A tyrosine sat in the middle of this site on a YecA family protein from Pseudomonadota, its ring surrounded by aliphatic side chains and, around those, aspartates and glutamates.

Target sequence: MEIYEPLNKSLHYVGALMNAAEAHGLLCGMLCIPQFFSLEEWFKHIISPVTYEDGLTTECQQQLTLLKNYTVEQLNSALAGFQLLLPPDDTPLSERIQALAGWCEGFSFGLGIAGIQTQGLSQDAAEFIKDTVAISRLAPVEQETDEAEADYIQLIEYLKVGVITLYEEMMFAEG

Starting minibinder, 63 residues: LSQEESRELLKSALKRLAKDPKNRKHLIKTYENIKDEPKSKIFAEILEEVLKEQEEKEKKEKQ

This is the structural model for those sequences.
Amino acid sequence: MEIYEPLNKSLHYVGALMNAAEAHGLLCGMLCIPQFFSLEEWFKHIISPVTYEDGLTTECQQQLTLLKNYTVEQLNSALAGFQLLLPPDDTPLSERIQALAGWCEGFSFGLGIAGIQTQGLSQDAAEFIKDTVAISRLAPVEQETDEAEADYIQLIEYLKVGVITLYEEMMFAEG
Amino acid sequence: LSQEESRELLKSALKRLAKDPKNRKHLIKTYENIKDEPKSKIFAEILEEVLKEQEEKEKKEKQ
């Protein structure tokens, strides 16, 4: 079942502050510091306070809750394989790259609001966090070549590994 | 971040990850998961090269 397009439509319908990639990135960043995670805190950054209060967002909130449950399962399973929520492969590459940059922006923001402290992080974790900031600033592609497609795929695979290694480091530190 | 800068970022990151055995196991798992996927061929080749180089470094250090 495709998750990106239906969720992104629901977010647009409610006038959300983020698209589906940004919201998922934010979720993943917040989940790395799980003692600070709450659905209410996550929703506040995605849905305008005005729209949130008038109840029109119930279906969108249910979809977001399902995404959170699915993502937590992926992060905690050795077999499930963590996936970034990004536009489908048949989406123009320029749009996919913009979504990837947005995912990383959400991720970095999520770490920040959850209060990640750089003191005590391994070198790999600290460098990964810096890399997510750099990737959030990806330049637009001028030509949608096979090389640009390969670069996009390679960054996704790196991010999957990086998120898992950071997540495990943060879980180990908690005991 | 340019395309060239992102390729340099990726190579540097993979080499760092390969040095720590805990992170290296995730790179090995990723390689095994993607090595037969046509879309990931270039990344699989980079991973294989990085992992092979790290293995050779560790053999020399043990001698």
């Amino acid at each position: 079942m495709e998750i990106y397009e239906p969720l992104n439509k629901s977010l647009h319908y409610v006038g959300a502050l983020m698209n589906a990639a940004e919201a998922h990135g934010l979720l993943c960043g917040m989940l790395c510091i799980p003692q600070f995670f709450s659905l209410e805190e996550w929703f506040k950054h995605i849905i305008s306070p005005v729209t949130y209060e008038d109840g029109l967002t119930t279906e969108c909130q249910q979809q977001l809750t399902l995404l959170k449950n699915y993502t937590v399962e992926q992060l905690n399973s050795a077999l499930a394989g963590f996936q970034l929520l990004l536009p489908p492969d048949d989406t123009p590459l320029s749009e996919r790259i913009q979504a990837l940059a947005g995912w990383c922006e959400g991720f970095s923001f999520g770490l920040g609001i959850a209060g990640i402290q750089t003191q005590g992080l391994s070198q790999d974790a600290a460098e990964f966090i810096k890399d997510t900031v750099a990737i959030s600033r990806l330049a637009p592609v001028e030509q949608e070549t096979d090389e640009a497609e390969a670069d996009y795929i390679q960054l996704i695979e790196y991010l999957k590994v990086g998120v898992i290694t950071l997540y495990e480091e943060m879980m180990f530190a908690e005991g | 971040l340019s395309q060239e800068e992102s390729r340099e970022l990726l190579k540097s990151a993979l080499k760092r990850l390969a040095k720590d055995p805990k992170n290296r196991k995730h790179l090995i798992k990723t390689y095994e998961n993607i090595k037969d996927e046509p879309k990931s061929k270039i990344f699989a080749e980079i991973l294989e090269e990085v992992l092979k180089e790290q293995e050779e470094k560790e053999k020399k250090e043990k001698q």

All structures and binding changes described here were computed, and none was measured at the bench.

The binder's first helix laid Leu9, Leu10, Ala13 and Leu17 against that tyrosine, the target's Tyr158, while its Arg7 and Arg16 paired with target Asp151 and Asp131. Its second helix covered target Val161 to Glu168. Each mutant was made from the best design so far, called the reference, and compared with it. All edits were in the binder.

With R7P and H26F, the binder likely ranked far below the starting reference. No reliable pose emerged. Binder Arg7 had formed a salt bridge with target Asp151, and binder His26 a hydrogen bond with target Glu168. Neither replacement could supply that chemistry, and proline tends to disrupt helices, so either edit could have been responsible.

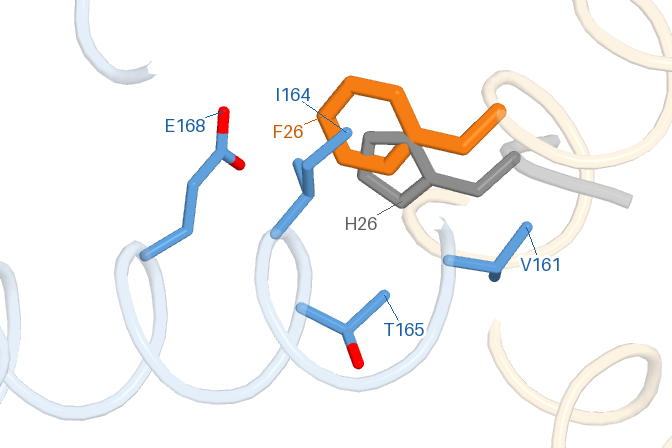
H26F near target Ile164, Thr165 and Glu168, with the old side chain gray, the new one orange and target residues blue. In every panel, a dashed line is a polar contact in that particular model; some don't hold up in repeat predictions, and the text doesn't count them.

Predicted affinity decreased following N23S and H26A. The shorter side chains hardly reached the target, giving up the hydrogen bonds from binder Asn23 to target Asp124 and from binder His26 to target Glu168, along with packing on target Thr165. Those losses probably outweighed a new contact between binder Lys29 and target Leu79.

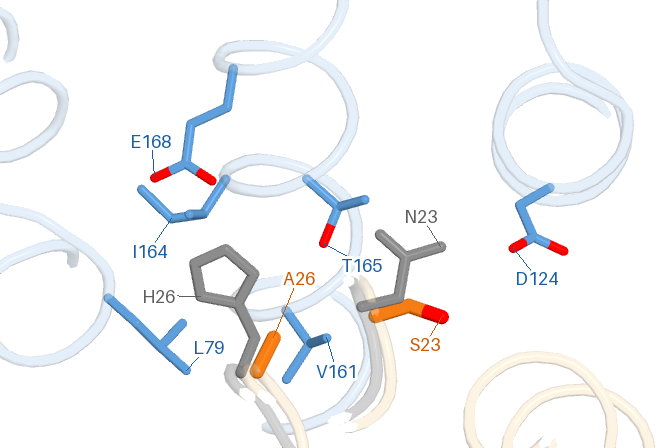
N23S and H26A with target Asp124, Thr165 and Glu168.

D20Y and H26Y likely made this mutant a far looser binder than the reference. It could not be placed on the target with confidence. Removing binder Asp20 from beside target Asp124 should have eased charge repulsion, but one or both bulky rings may have fitted poorly.

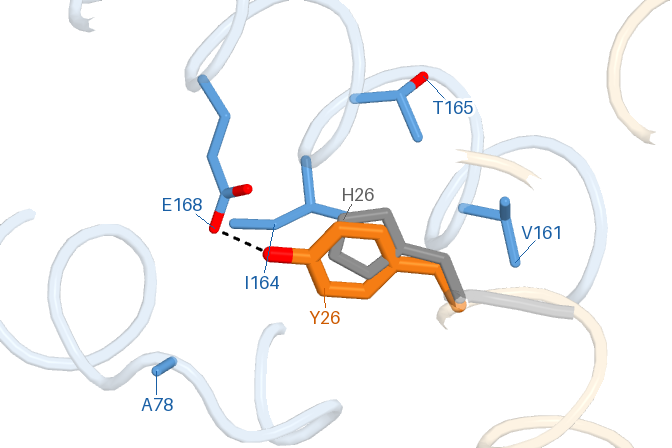
H26Y beside target Val161, Ile164, Thr165 and Glu168.

Under L17F and K39Y, the modelled interface became much weaker. Binder Leu17 had rested on target Asp124 and Tyr158, and binder Lys39 on target Ile153. Without a dependable pose, there were no new contacts to explain the drop or separate the edits.

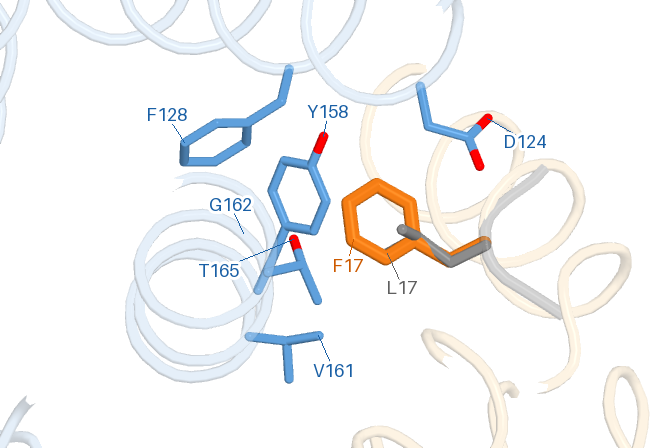
L17F among target Asp124, Phe128, Tyr158 and Val161.

With Q3H and H26N, the binder likely ranked above the reference, and both edits were carried forward. Binder Gln3 had only grazed the target, whereas His3 packed against target Ile97 and Leu138 and hydrogen-bonded to the backbone of Ala139. Binder Asn26 gave up the histidine's packing but hydrogen-bonded to target Thr165 as well as Glu168, suggesting that a compact amide suited this polar patch. Either edit could have supplied the gain.

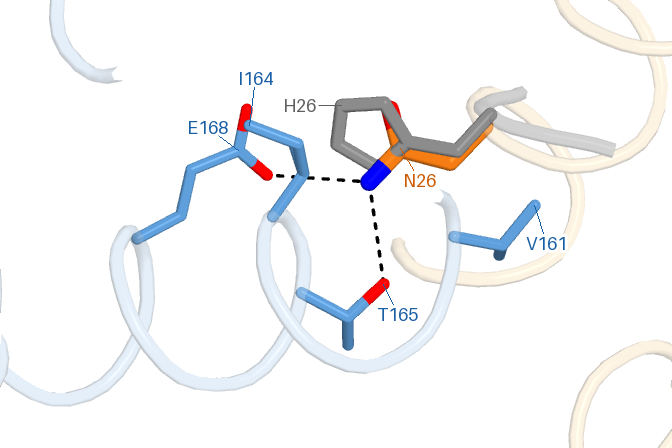
H26N with target Ile164, Thr165 and Glu168.

Following L17F and D20N, predicted affinity stayed about level with the new reference, which was retained. Binder Phe17 traded the leucine's contact with target Asp124 for Tyr158, Val161, Gly162 and Thr165, while binder Asn20 hydrogen-bonded to target Asp124. These favorable-looking contacts did not explain the lack of improvement.

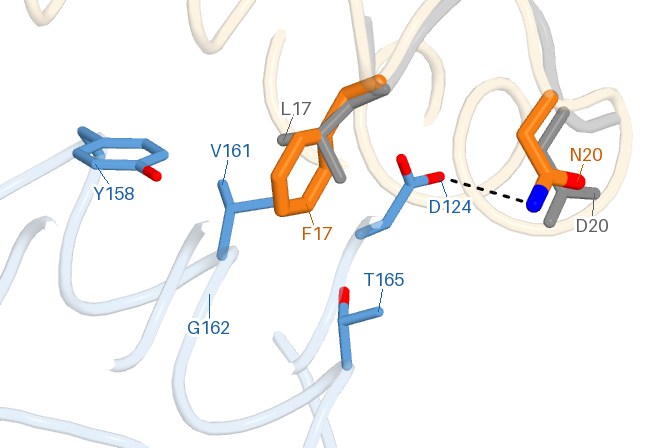
L17F and D20N near target Asp124, Tyr158 and Val161.

R16K and I42G likely made the binder much looser. Binder Arg16 had formed salt bridges with target Asp124 and Asp131, whereas Lys16 paired with target Glu127 instead. Arginine's broad guanidinium group may have spanned the acids better than lysine's amine. Binder Ile42 had made little contact, but glycine there could also have destabilized the third helix.

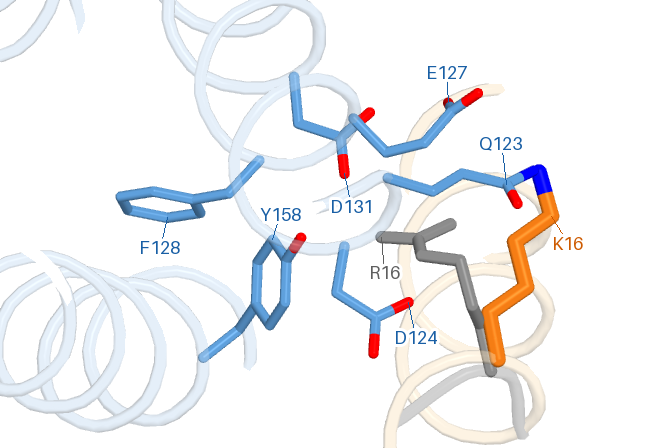
R16K facing target Asp124, Glu127 and Asp131.

Under L1M and L9F, the predicted interface weakened greatly. Binder Leu1 had nestled against target Ala134, Ile135 and Leu138, with backbone hydrogen bonds to Arg137 and Ala139. Binder Met1 held no lasting contact, and nearby His3 shifted from target Leu138 and Ala139 toward Glu147 and Asp151. Binder Phe9 kept the leucine's partners, target Asp131 and Tyr158, though its bulk may have helped dislodge the binder's N-terminus.

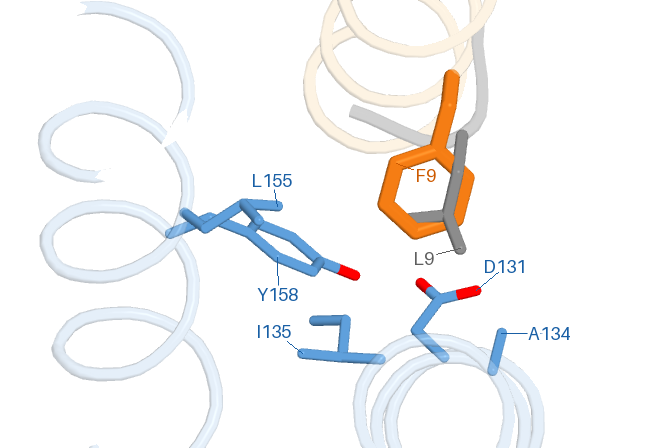
L9F beside target Asp131, Ile135 and Tyr158.

With R7H and N33W, the mutant likely ranked far below the reference. Binder His7, shorter than arginine and mostly neutral, lost the salt bridge to target Asp151, and binder His3 again left target Leu138 and Ala139 for that aspartate. New packing of binder Trp33 on target Ala80 apparently did not compensate.

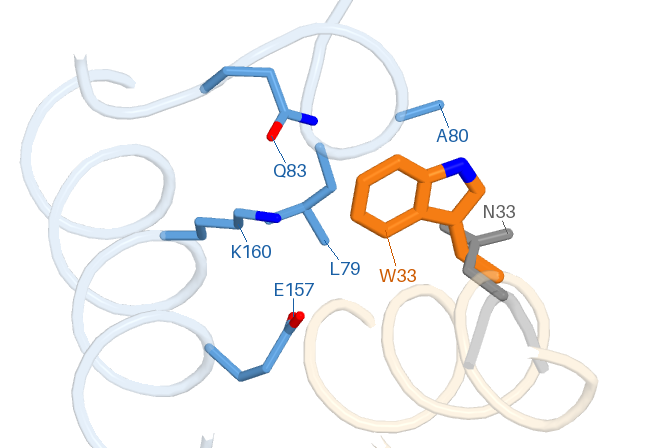
N33W near target Leu79, Ala80 and Gln83.

Expected affinity fell sharply following S6R and R16L, and the bound arrangement was uncertain. Leucine at binder position 16 could not pair with target Asp124 or Asp131, while arginine at position 6 put a long, charged chain where serine had fitted against target Leu155. Either change was a plausible cause.

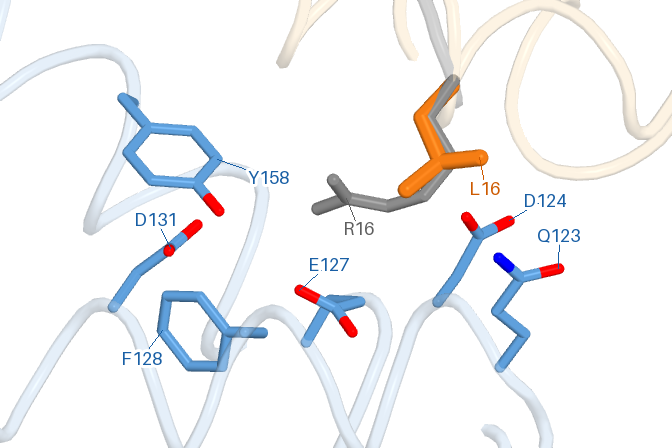
R16L laid onto the reference's pose, with target Asp124, Glu127 and Asp131.

A13G and L17F likely made the binder neither tighter nor looser, and were not kept. Binder Gly13 largely lost the alanine's contact with target Tyr158, while binder Phe17 added target Phe128, Tyr158, Val161, Gly162 and Thr165. A loss and a gain may have cancelled, or neither may have mattered much.

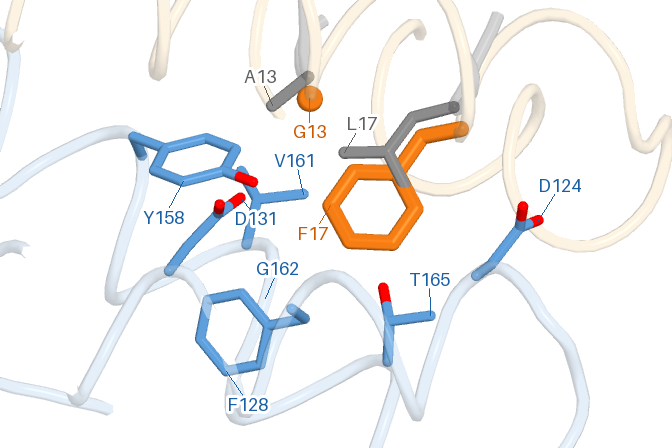
A13G and L17F with target Phe128, Tyr158 and Val161.

Under L10I and D20N, the modelled interface became stronger, and this mutant became the reference. Binder Ile10 kept target Gln154 and Tyr158 and added Leu155, while binder Phe43 also reached the target's tyrosine. Binder Asn20 only brushed target Asp124 but no longer set a negative charge beside it. Better packing and reduced repulsion could both have helped, although D20N had brought no gain when paired with L17F.

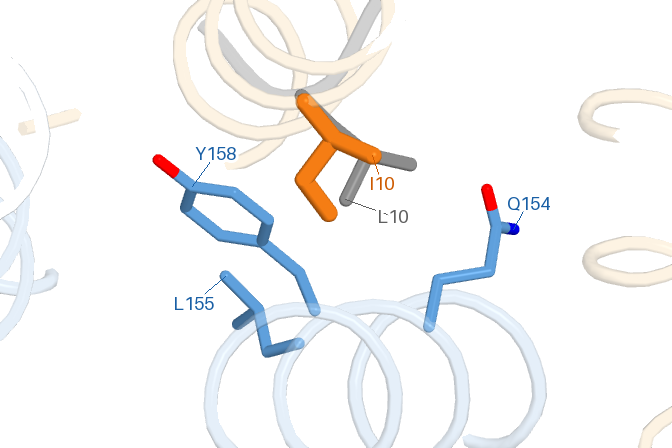
L10I against target Gln154, Leu155 and Tyr158.

With S6T and L27P, the binder likely ranked far below this reference. No trustworthy pose was found. Binder Ser6 had only skimmed target Leu138 and Leu155, as had binder Leu27 target Val161, so lost contacts explained little. Proline may have broken the second helix, though the threonine could not be excluded.

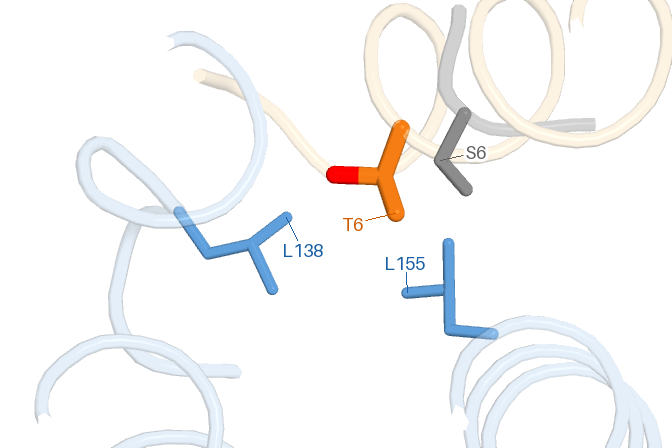
S6T next to target Leu138 and Leu155.

Predicted affinity was roughly maintained when A13G and L17F were tried on the updated reference, which stayed in place. Binder Phe17 again spread across target Phe128, Val161, Gly162 and Thr165, but binder Gly13 scarcely met target Tyr158, and binder Leu1 lost its backbone hydrogen bonds. The changes may have offset one another.

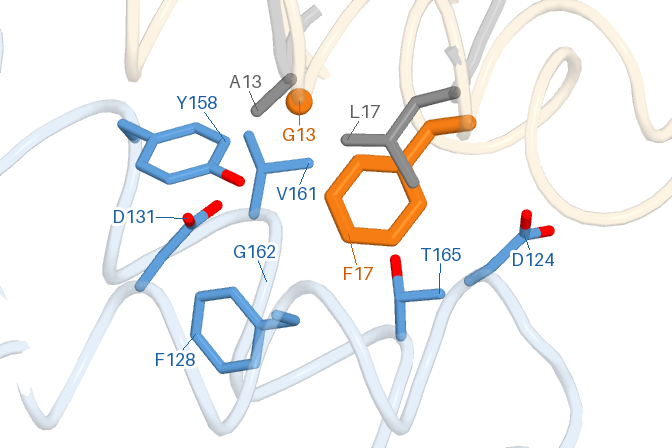
A13G and L17F among target Asp124, Phe128, Tyr158 and Thr165.

L9F and K29E likely made the mutant a far looser binder. Binder Phe9 kept target Asp131 but exchanged Tyr158 for Ile135. Binder Glu29 touched target Leu79, where the lysine had held no stable contact. The ring may have fitted poorly, or the added negative charge may have been unwelcome near an acidic surface.

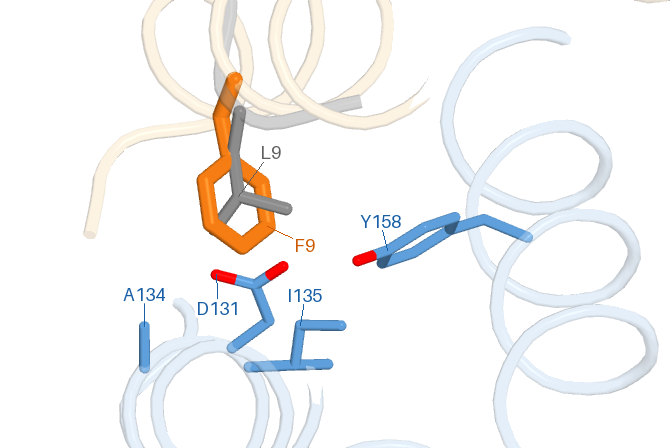
L9F with target Asp131, Ala134, Ile135 and Tyr158.

Under L9F and L17F, the computed interface became much weaker. Binder Phe9 left target Tyr158 for Ala134 and Ile135, while binder Phe17 reached that tyrosine. Binder Leu1 lost target Ala134, and binder His3 its packing on target Ile97 and Leu138. Every mutant carrying L9F fared badly, whereas several tolerated L17F, so crowding at position 9 was the likelier cause, though it was never tested alone.

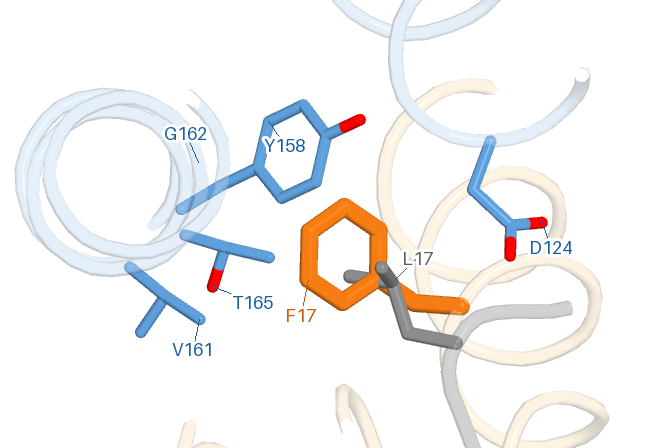
L17F beside target Tyr158, Val161, Gly162 and Thr165.

The best design overall carried Q3H, L10I, D20N and H26N. It was predicted to bind better than the start, with a confidently modelled interface.

Final sequence: LSHEESRELIKSALKRLAKNPKNRKNLIKTYENIKDEPKSKIFAEILEEVLKEQEEKEKKEKQ

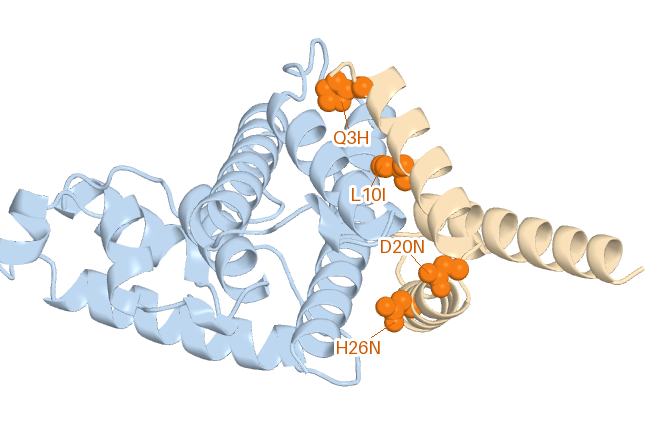
The final complex, with the target pale blue, the binder pale orange and side chains that differ from the start as orange spheres.

The predictions favored modest aliphatic side chains around target Tyr158, supplied by binder Leu9, Ile10 and Ala13, with the ring of Phe43 alongside. Binder Leu1 and His3 held the target's loop around Leu138 through packing and hydrogen bonds to its backbone. The surrounding acids suited arginine, with binder Arg7 pairing with target Glu147 and Asp151, and binder Arg16 with target Asp124 and Asp131. Neutral amides suited binder positions 20 and 23, near target Asp124, and position 26, against target Thr165 and Glu168.

Since edits always came in pairs, the cautions were inferences too. The predictions favored avoiding replacement of either arginine, large rings at binder positions 9 and 26, very short side chains at 23 and 26, and proline within helices. Phenylalanine at binder position 17 added contacts but never featured in an improved mutant, so extra contact alone did not promise tighter predicted binding.